Q: The target is a bacterial GNAT family acetyltransferase: MHAFDIDKLRQPGVTFWSAWFGEEIAGCGALKRLDAWRGELKSMRVADAFLGRGVGRAMLEHLIAEARKRGMRSLWLETGSSAAFTPALRLYESAGFVRCGPFDGYTDDPFSVFMTREL

The starting minibinder is: MKKTPTEKILELLNSGNIVSSPDPEYLEGLKEFIRQSRGPREVAVVTLPDGTVIRIFETDLPQQ

In silico complex, binder last:
């Protein structure tokens, strides 16, 4: 544990959302401001009981709308390259994201896929 | 004893289907932020394609 991890947590411009069906959590996601124009989608999760029911899409559309409301001009994300991430890649592509190189201090990594879209 | 909303969020972050940002160091920081946050507030209601209604809640970072 070191002070730089706490500083990352305390940086302004990170907001977290959760999605619920009654008392059941269905999904979550976060938006981090990278700079005046760019946002990063982080920590997107979908609960097992809600797979294939549109929760990922609903969360993604919420984050896109919020990013626009905050004046961001593009969104960026990192996800995995393995077959386990194929549904995530399909979701992002269907929402207008395209593959790109590493951003915001990320390095090129064969286990990572980077994507971006204009807002 | 029922799990709290915070415990359910932390469980989802640990074991939910990962869609983005698998960085474990970032995840631990986010969990601590959530533990310290005030209760989230509802900001949206969304109807899924199957007619299921979900409610979206927002949690901001603590004041620093």
């Amino acid at each position: 544990m070191h002070a730089f991890d706490i500083d990352k947590l305390r940086q302004p411009g990170v907001t977290f959302w959760s999605a619920w069906f009654g008392e059941e959590i269905a999904g979550c996601g976060a938006l981090k401001r990278l700079d005046a124009w760019r946002g990063e989608l982080k920590s997107m999760r979908v609960a097992d009981a809600f797979l294939g029911r549109g929760v990922g899409r609903a969360m993604l559309e919420h984050l896109i709308a919020e990013a626009r409301k905050r004046g961001m001009r593009s969104l960026w994300l990192e996800t995995g390259s393995s077959a386990a991430f194929t549904p995530a890649l399909r979701l992002y592509e269907s929402a207008g994201f395209v593959r790109c190189g590493p951003f915001d201090g990320y390095t090129d990594d064969p286990f990572s896929v980077f994507m971006t879209r204009e807002l | 004893m029922k799990k709290t909303p915070t415990e359910k969020i932390l469980e989802l972050l640990n074991s939910g289907n990962i869609v983005s940002s698998p960085d474990p160091e970032y995840l631990e920081g986010l969990k601590e932020f959530i533990r310290q946050s005030r209760g989230p507030r509802e900001v949206a209601v969304v109807t899924l394609p199957d007619g299921t209604v979900i409610r979206i809640f927002e949690t901001d970072l603590p004041q620093q």

A: All structures and binding effects described here are computed predictions, not laboratory measurements.

Q: What do the binder mutations Pro5→Arg and Phe33→Val do?

A: Predicted binding is essentially unchanged, so the starting design remains the current lead. In the first helix, Arg5 keeps contact with target Trp20, hydrogen-bonds to Gly22 and forms a salt bridge with Glu23. In the second, the smaller Val33 only grazes target Leu9, which may cancel that gain.

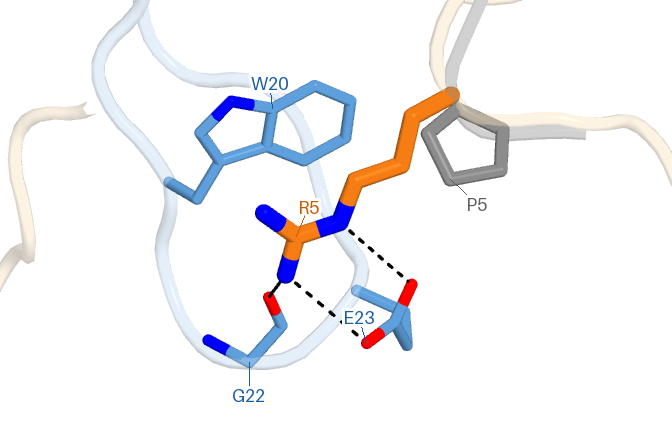
Pro5→Arg, with the old side chain gray, the new one orange, and target Trp20, Gly22 and Glu23 blue. Here and below, any dashes link polar atoms that lie close in one sampled model; the description keeps to bonds found in a majority of the models.

Q: What about Pro5→Leu with Glu58→Tyr?

A: This mutant scores far below the current lead. Leu5 still rests on target Trp20. On the second strand, Tyr58 lies against target Thr15 and Trp17 but lacks glutamate's hydrogen bond to Trp17, a possible contributor to the drop.

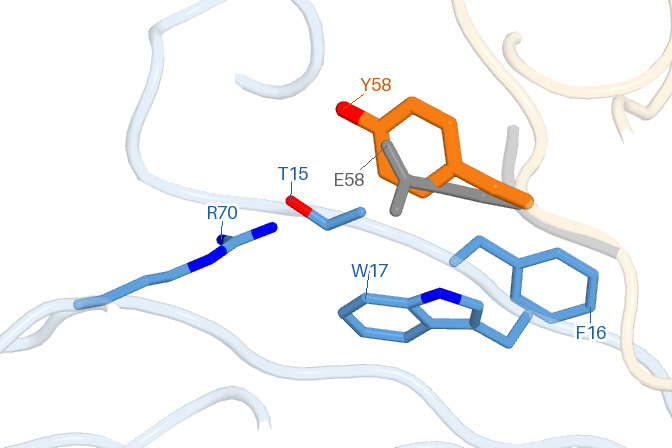
Glu58→Tyr beside target Thr15 and Trp17.

Q: And Leu13→Ile with Leu61→Val?

A: Predicted binding is reduced. Helix residue 13 trades target Cys28 for Phe16, while loop residue 61 trades target Val14 for Arg10. Both stay hydrophobic, and these exchanges don't clearly explain the loss.

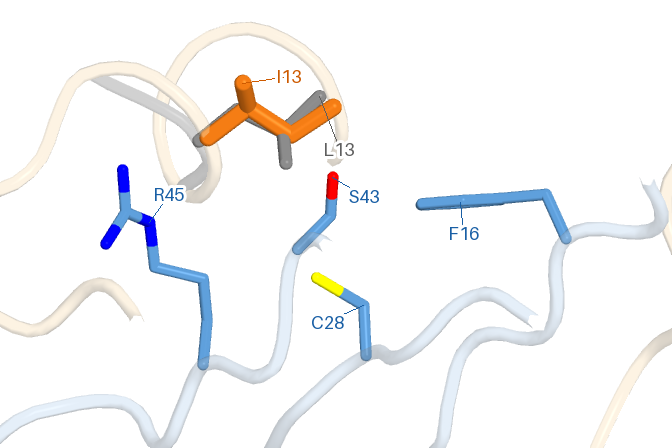
Leu13→Ile near target Phe16, Cys28 and Arg45.

Q: How do Leu13→Tyr, Ile18→Gln and Glu25→Arg fare?

A: The mutant is expected to be a weaker binder. Tyr13 keeps contact with target Cys28, and position 25 stays off the interface. Polar Gln18 loses target Phe85, and its loop sheds hydrogen bonds to target Val46, Asp48 and Glu78, suggesting a poorer fit.

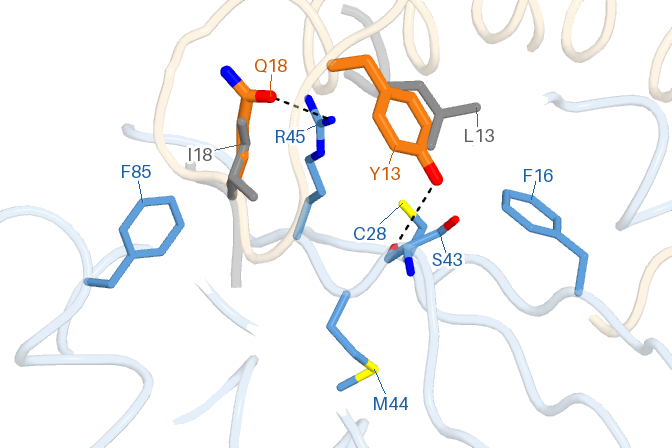
Ile18→Gln and Leu13→Tyr with target Cys28, Arg45 and Phe85.

Q: What happens with Ile9→Ala and Glu32→Ile?

A: Predicted binding is weaker. Binder Ile9 covers target Phe16, Ser18, Trp20 and Ile25, whereas alanine reaches only Phe16. Ile32 finds target Ala58 and Glu61, but the binder shifts, possibly because the hydrophobic patch is underfilled.

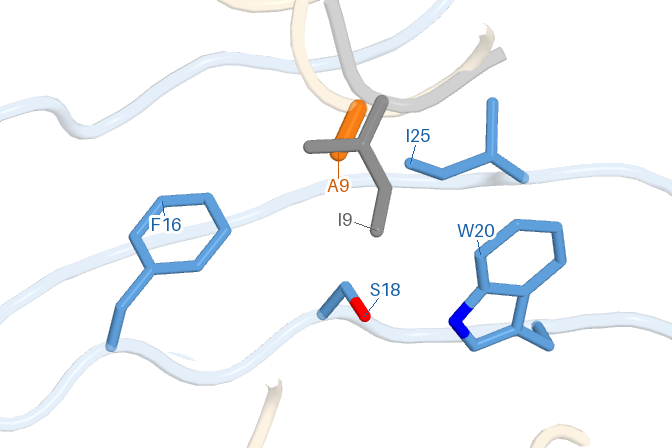
Ile9→Ala with target Phe16, Ser18, Trp20 and Ile25.

Q: And Val43→Phe with Ile56→Ser?

A: Predicted binding is sharply reduced. On the second strand, Ile56 nestles against target Trp17, Met59 and His62, and small, polar serine gives up nearly all of that. Phe43 reaches target Trp17 from the first strand, apparently without compensating.

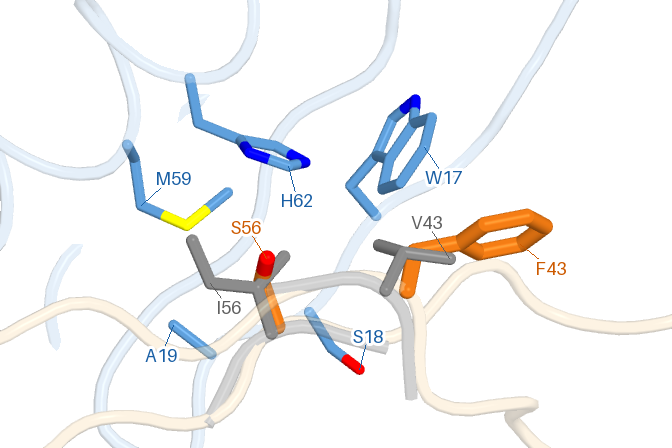
Ile56→Ser and Val43→Phe near target Trp17, Met59 and His62.

Q: What follows from Asn17→Asp and Ile34→Lys?

A: They are expected to reduce affinity. Loop residue Asn17 hydrogen-bonds to target Val46 and Asp48; aspartate loses those bonds and brings a negative charge near Asp48, probably causing repulsion. Lys34 also forfeits the second helix's isoleucine contact with target Phe16.

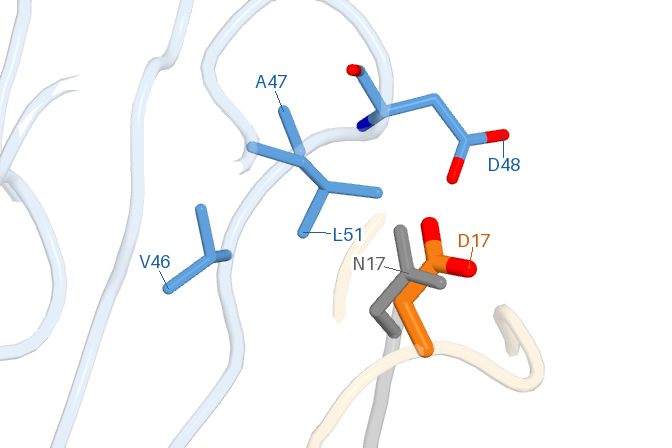
Asn17→Asp beside target Val46, Asp48 and Leu51.

Q: What about Lys2→Glu, Leu12→Gln and Asn17→Val?

A: This mutant scores below the current lead. Position 2 has little contact to lose, but Gln12 leaves leucine's site around target Ile25, Cys28 and Ala47, and Val17 drops asparagine's hydrogen bonds. The binder repositions, plausibly because both anchors are gone.

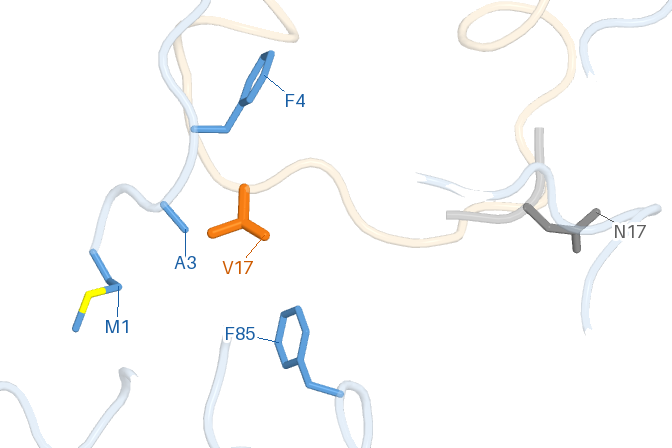
Asn17→Val with target Met1, Phe4 and Phe85, the old binder overlaid on the new pose.

Q: And Leu12→Lys with Leu13→Met?

A: Predicted binding is weaker. The binder moves: Lys12 forms a salt bridge with target Glu78, and both new residues meet target Phe85. Binder Pro5 and Lys8 leave target Trp20, so the new contacts seem a poor exchange for the helix's original seat.

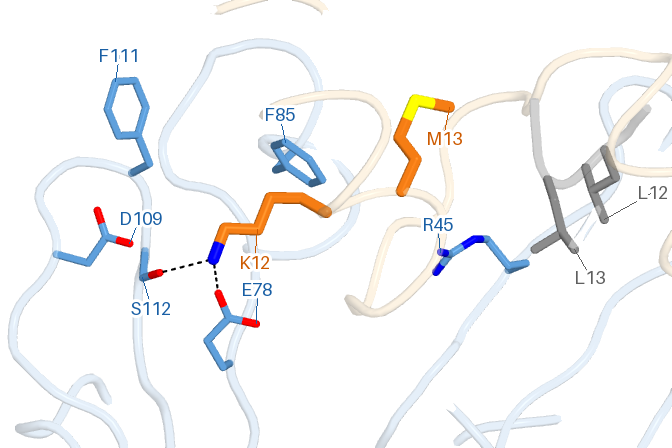
Leu12→Lys and Leu13→Met with target Glu78 and Phe85, the old binder overlaid on the new pose.

Q: How do Val19→Ile and Glu58→Trp compare?

A: The pair is expected to reduce affinity. In the loop, Ile19 retains valine's contacts and adds target Val46 and Leu91, while Trp58 loses the hydrogen bond to target Trp17. That loss, or crowding around Ile19, could be responsible.

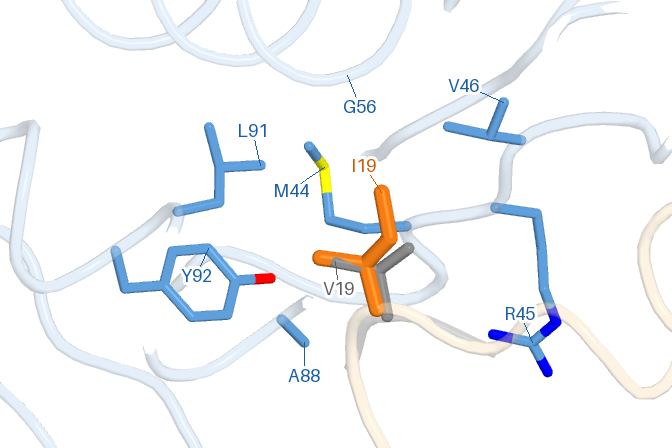
Val19→Ile among target Met44, Val46, Leu91 and Tyr92.

Q: What do Ser21→Glu and Leu48→Ser do?

A: Predicted binding is reduced. Loop residue 21 loses its backbone hydrogen bond with target Glu78, perhaps through charge repulsion. On the first strand, Ser48 exchanges hydrophobic contact with target Val55 for a hydrogen bond to the Arg53 backbone.

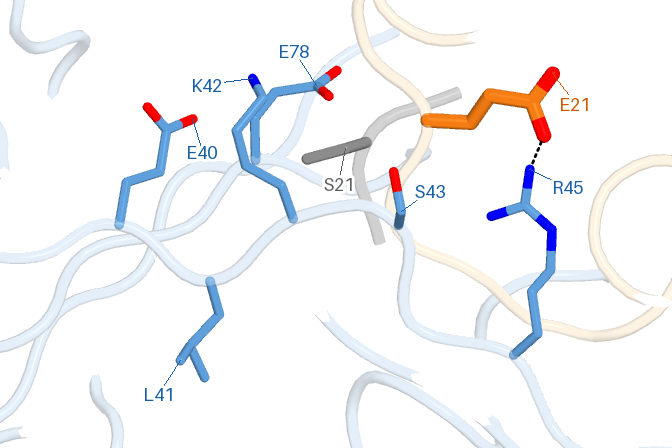
Ser21→Glu near target Arg45 and Glu78.

Q: And Ile9→Met, Thr52→Tyr and Glu58→Ala?

A: The mutant is expected to be a weaker binder. Met9 covers the same patch as isoleucine. Tyr52 loses a hydrogen bond to target Arg53, and Ala58 scarcely reaches target Thr15 and Trp17, making the strand mutations the likelier causes.

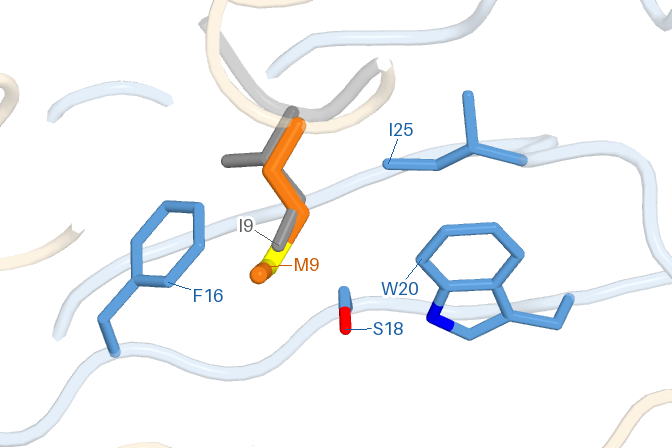
Ile9→Met against target Phe16, Ser18, Trp20 and Ile25.

Q: What about Pro5→Arg with Pro22→Asp?

A: Predicted binding is improved, and this mutant becomes the current lead. Arg5 again pairs with target Glu23. Where proline only brushes target Glu78, loop residue Asp22 hydrogen-bonds to target Ser43 and forms a salt bridge with Arg45. Both charges complement the target, though neither mutation appears alone.

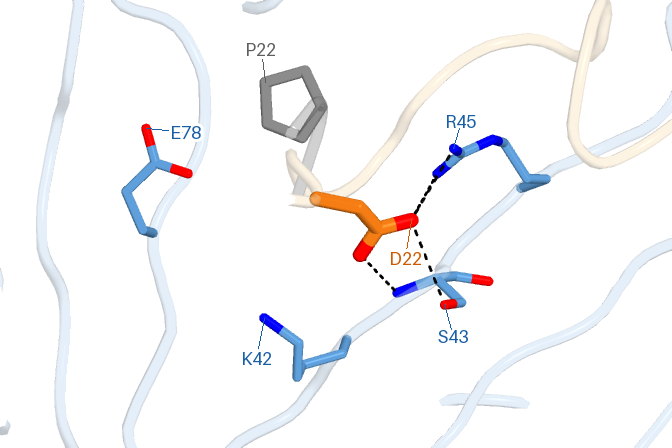
Pro22→Asp beside target Ser43, Arg45 and Glu78.

Q: On that background, how do Tyr26→Ser and Ile56→Ala fare?

A: Predicted binding is much weaker. In the second helix, Ser26 loses tyrosine's contacts with target Val14, Lys42 and Ser43. Ala56 falls short of target Trp17, Met59 and His62. As with serine there, missing hydrophobic bulk may be costly.

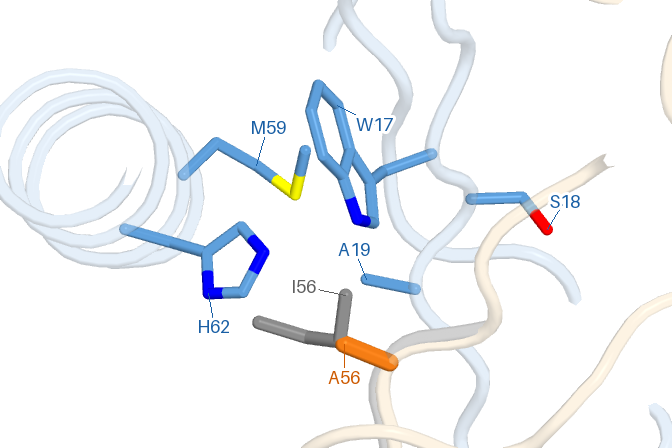
Ile56→Ala with target Trp17, Met59 and His62.

Q: And Ser20→Asn with Pro40→Glu?

A: They are expected to enhance affinity, and both join the current lead. Like serine, loop residue Asn20 hydrogen-bonds to the target backbone at Ser43 and Met44, but it also bonds to Leu41 and touches Lys42 and Thr79. That reach may help, since Glu40 only skims target Ser18 and Trp20.

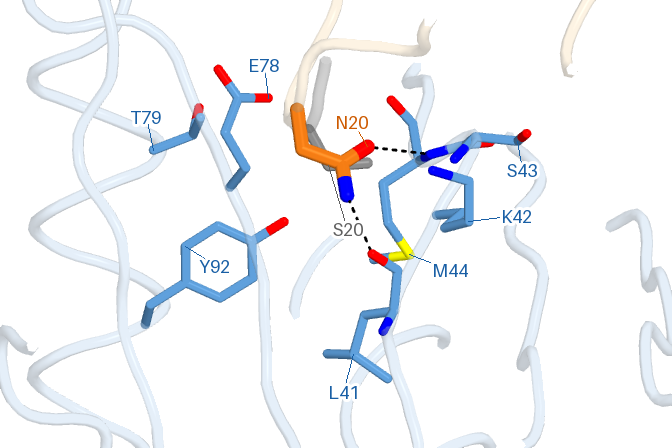
Ser20→Asn among target Leu41, Ser43, Met44 and Thr79.

Q: What happens with Asn20→Ala, Glu32→Asp and Phe33→Leu?

A: This mutant scores above the current lead and replaces it. Ala20 gives up asparagine's reach but pairs backbone to backbone with target Met44, as binder Ser21 now does with target Glu78. Position 32 stays off the interface, and Leu33 loses target Leu9, Arg10 and Gln11. A better-seated loop is possible, but the contacts don't settle the cause.

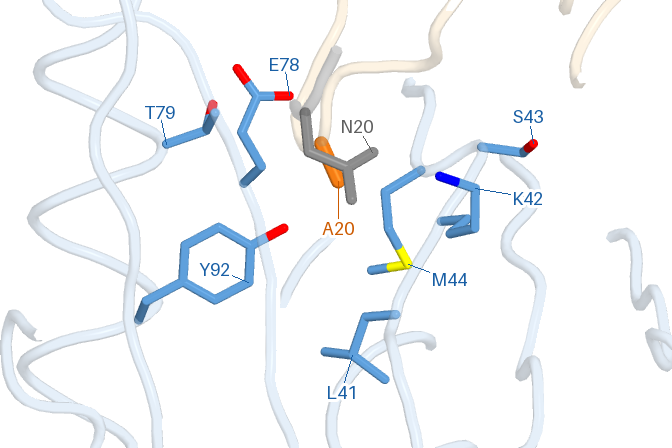
Asn20→Ala near target Met44 and Glu78.

Q: What about Ile56→Ala with Glu58→Pro?

A: The mutant scores far below the current lead. No reliable bound arrangement emerges, so its contacts are unknown. Alanine presumably sacrifices packing against target Trp17 and His62, while proline cannot supply glutamate's hydrogen bond and may distort the strand.

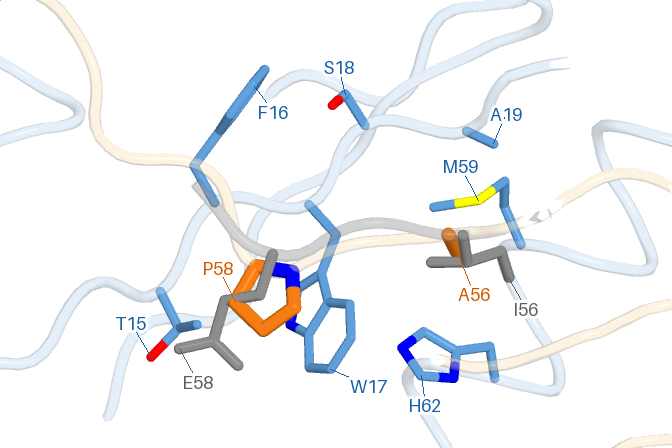
Ile56→Ala and Glu58→Pro with target Thr15, Trp17 and His62.

Q: Which design is best overall?

A: The current lead, carrying Pro5→Arg, Ser20→Ala, Pro22→Asp, Glu32→Asp, Phe33→Leu and Pro40→Glu. Its predicted binding is far stronger than the starting design's, and its interface is modelled with confidence.

Its sequence is: MKKTRTEKILELLNSGNIVASDDPEYLEGLKDLIRQSRGEREVAVVTLPDGTVIRIFETDLPQQ

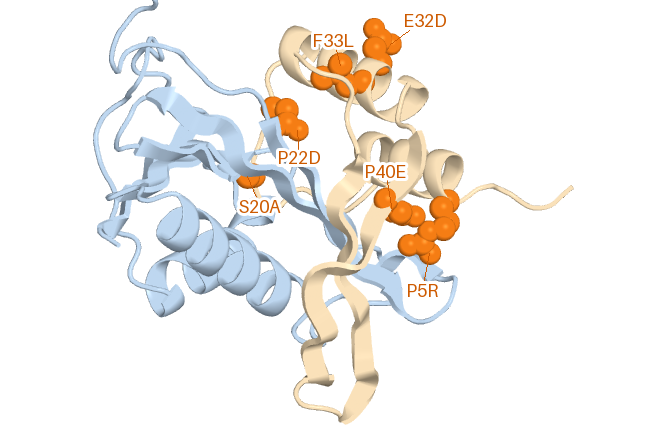
The final complex, with the target pale blue, the binder pale orange and side chains that differ from the start as orange spheres.

Q: What does this target want from a binder?

A: Because the mutations come in groups, individual preferences are inferences. In the binder's helices, the predictions favor hydrophobic Ile9, Leu12, Leu13 and Ile34 over the target surface around Phe16, Trp20 and Ile25, with Tyr26 reaching target Lys42 and Ser43. They also favor a strand paired with the target backbone at Phe16, Ser18 and Trp20, carrying bulky, hydrophobic Ile56 and a Glu58 that hydrogen-bonds to target Trp17.

In the binder's loop, they favor neutral, hydrogen-bonding Asn17, hydrophobic Ile18 and Val19, and small residues at 20 and 21 whose backbones meet the target. Binder Arg5 and Asp22 supply charges opposite to target Glu23 and Arg45.

The predictions argue against shrinking binder positions 9, 26 or 56, making 12, 18, 34 or 48 polar, replacing Glu58 with an aromatic residue, alanine or proline, and placing acidic side chains at 17 or 21, beside target Asp48 and Glu78.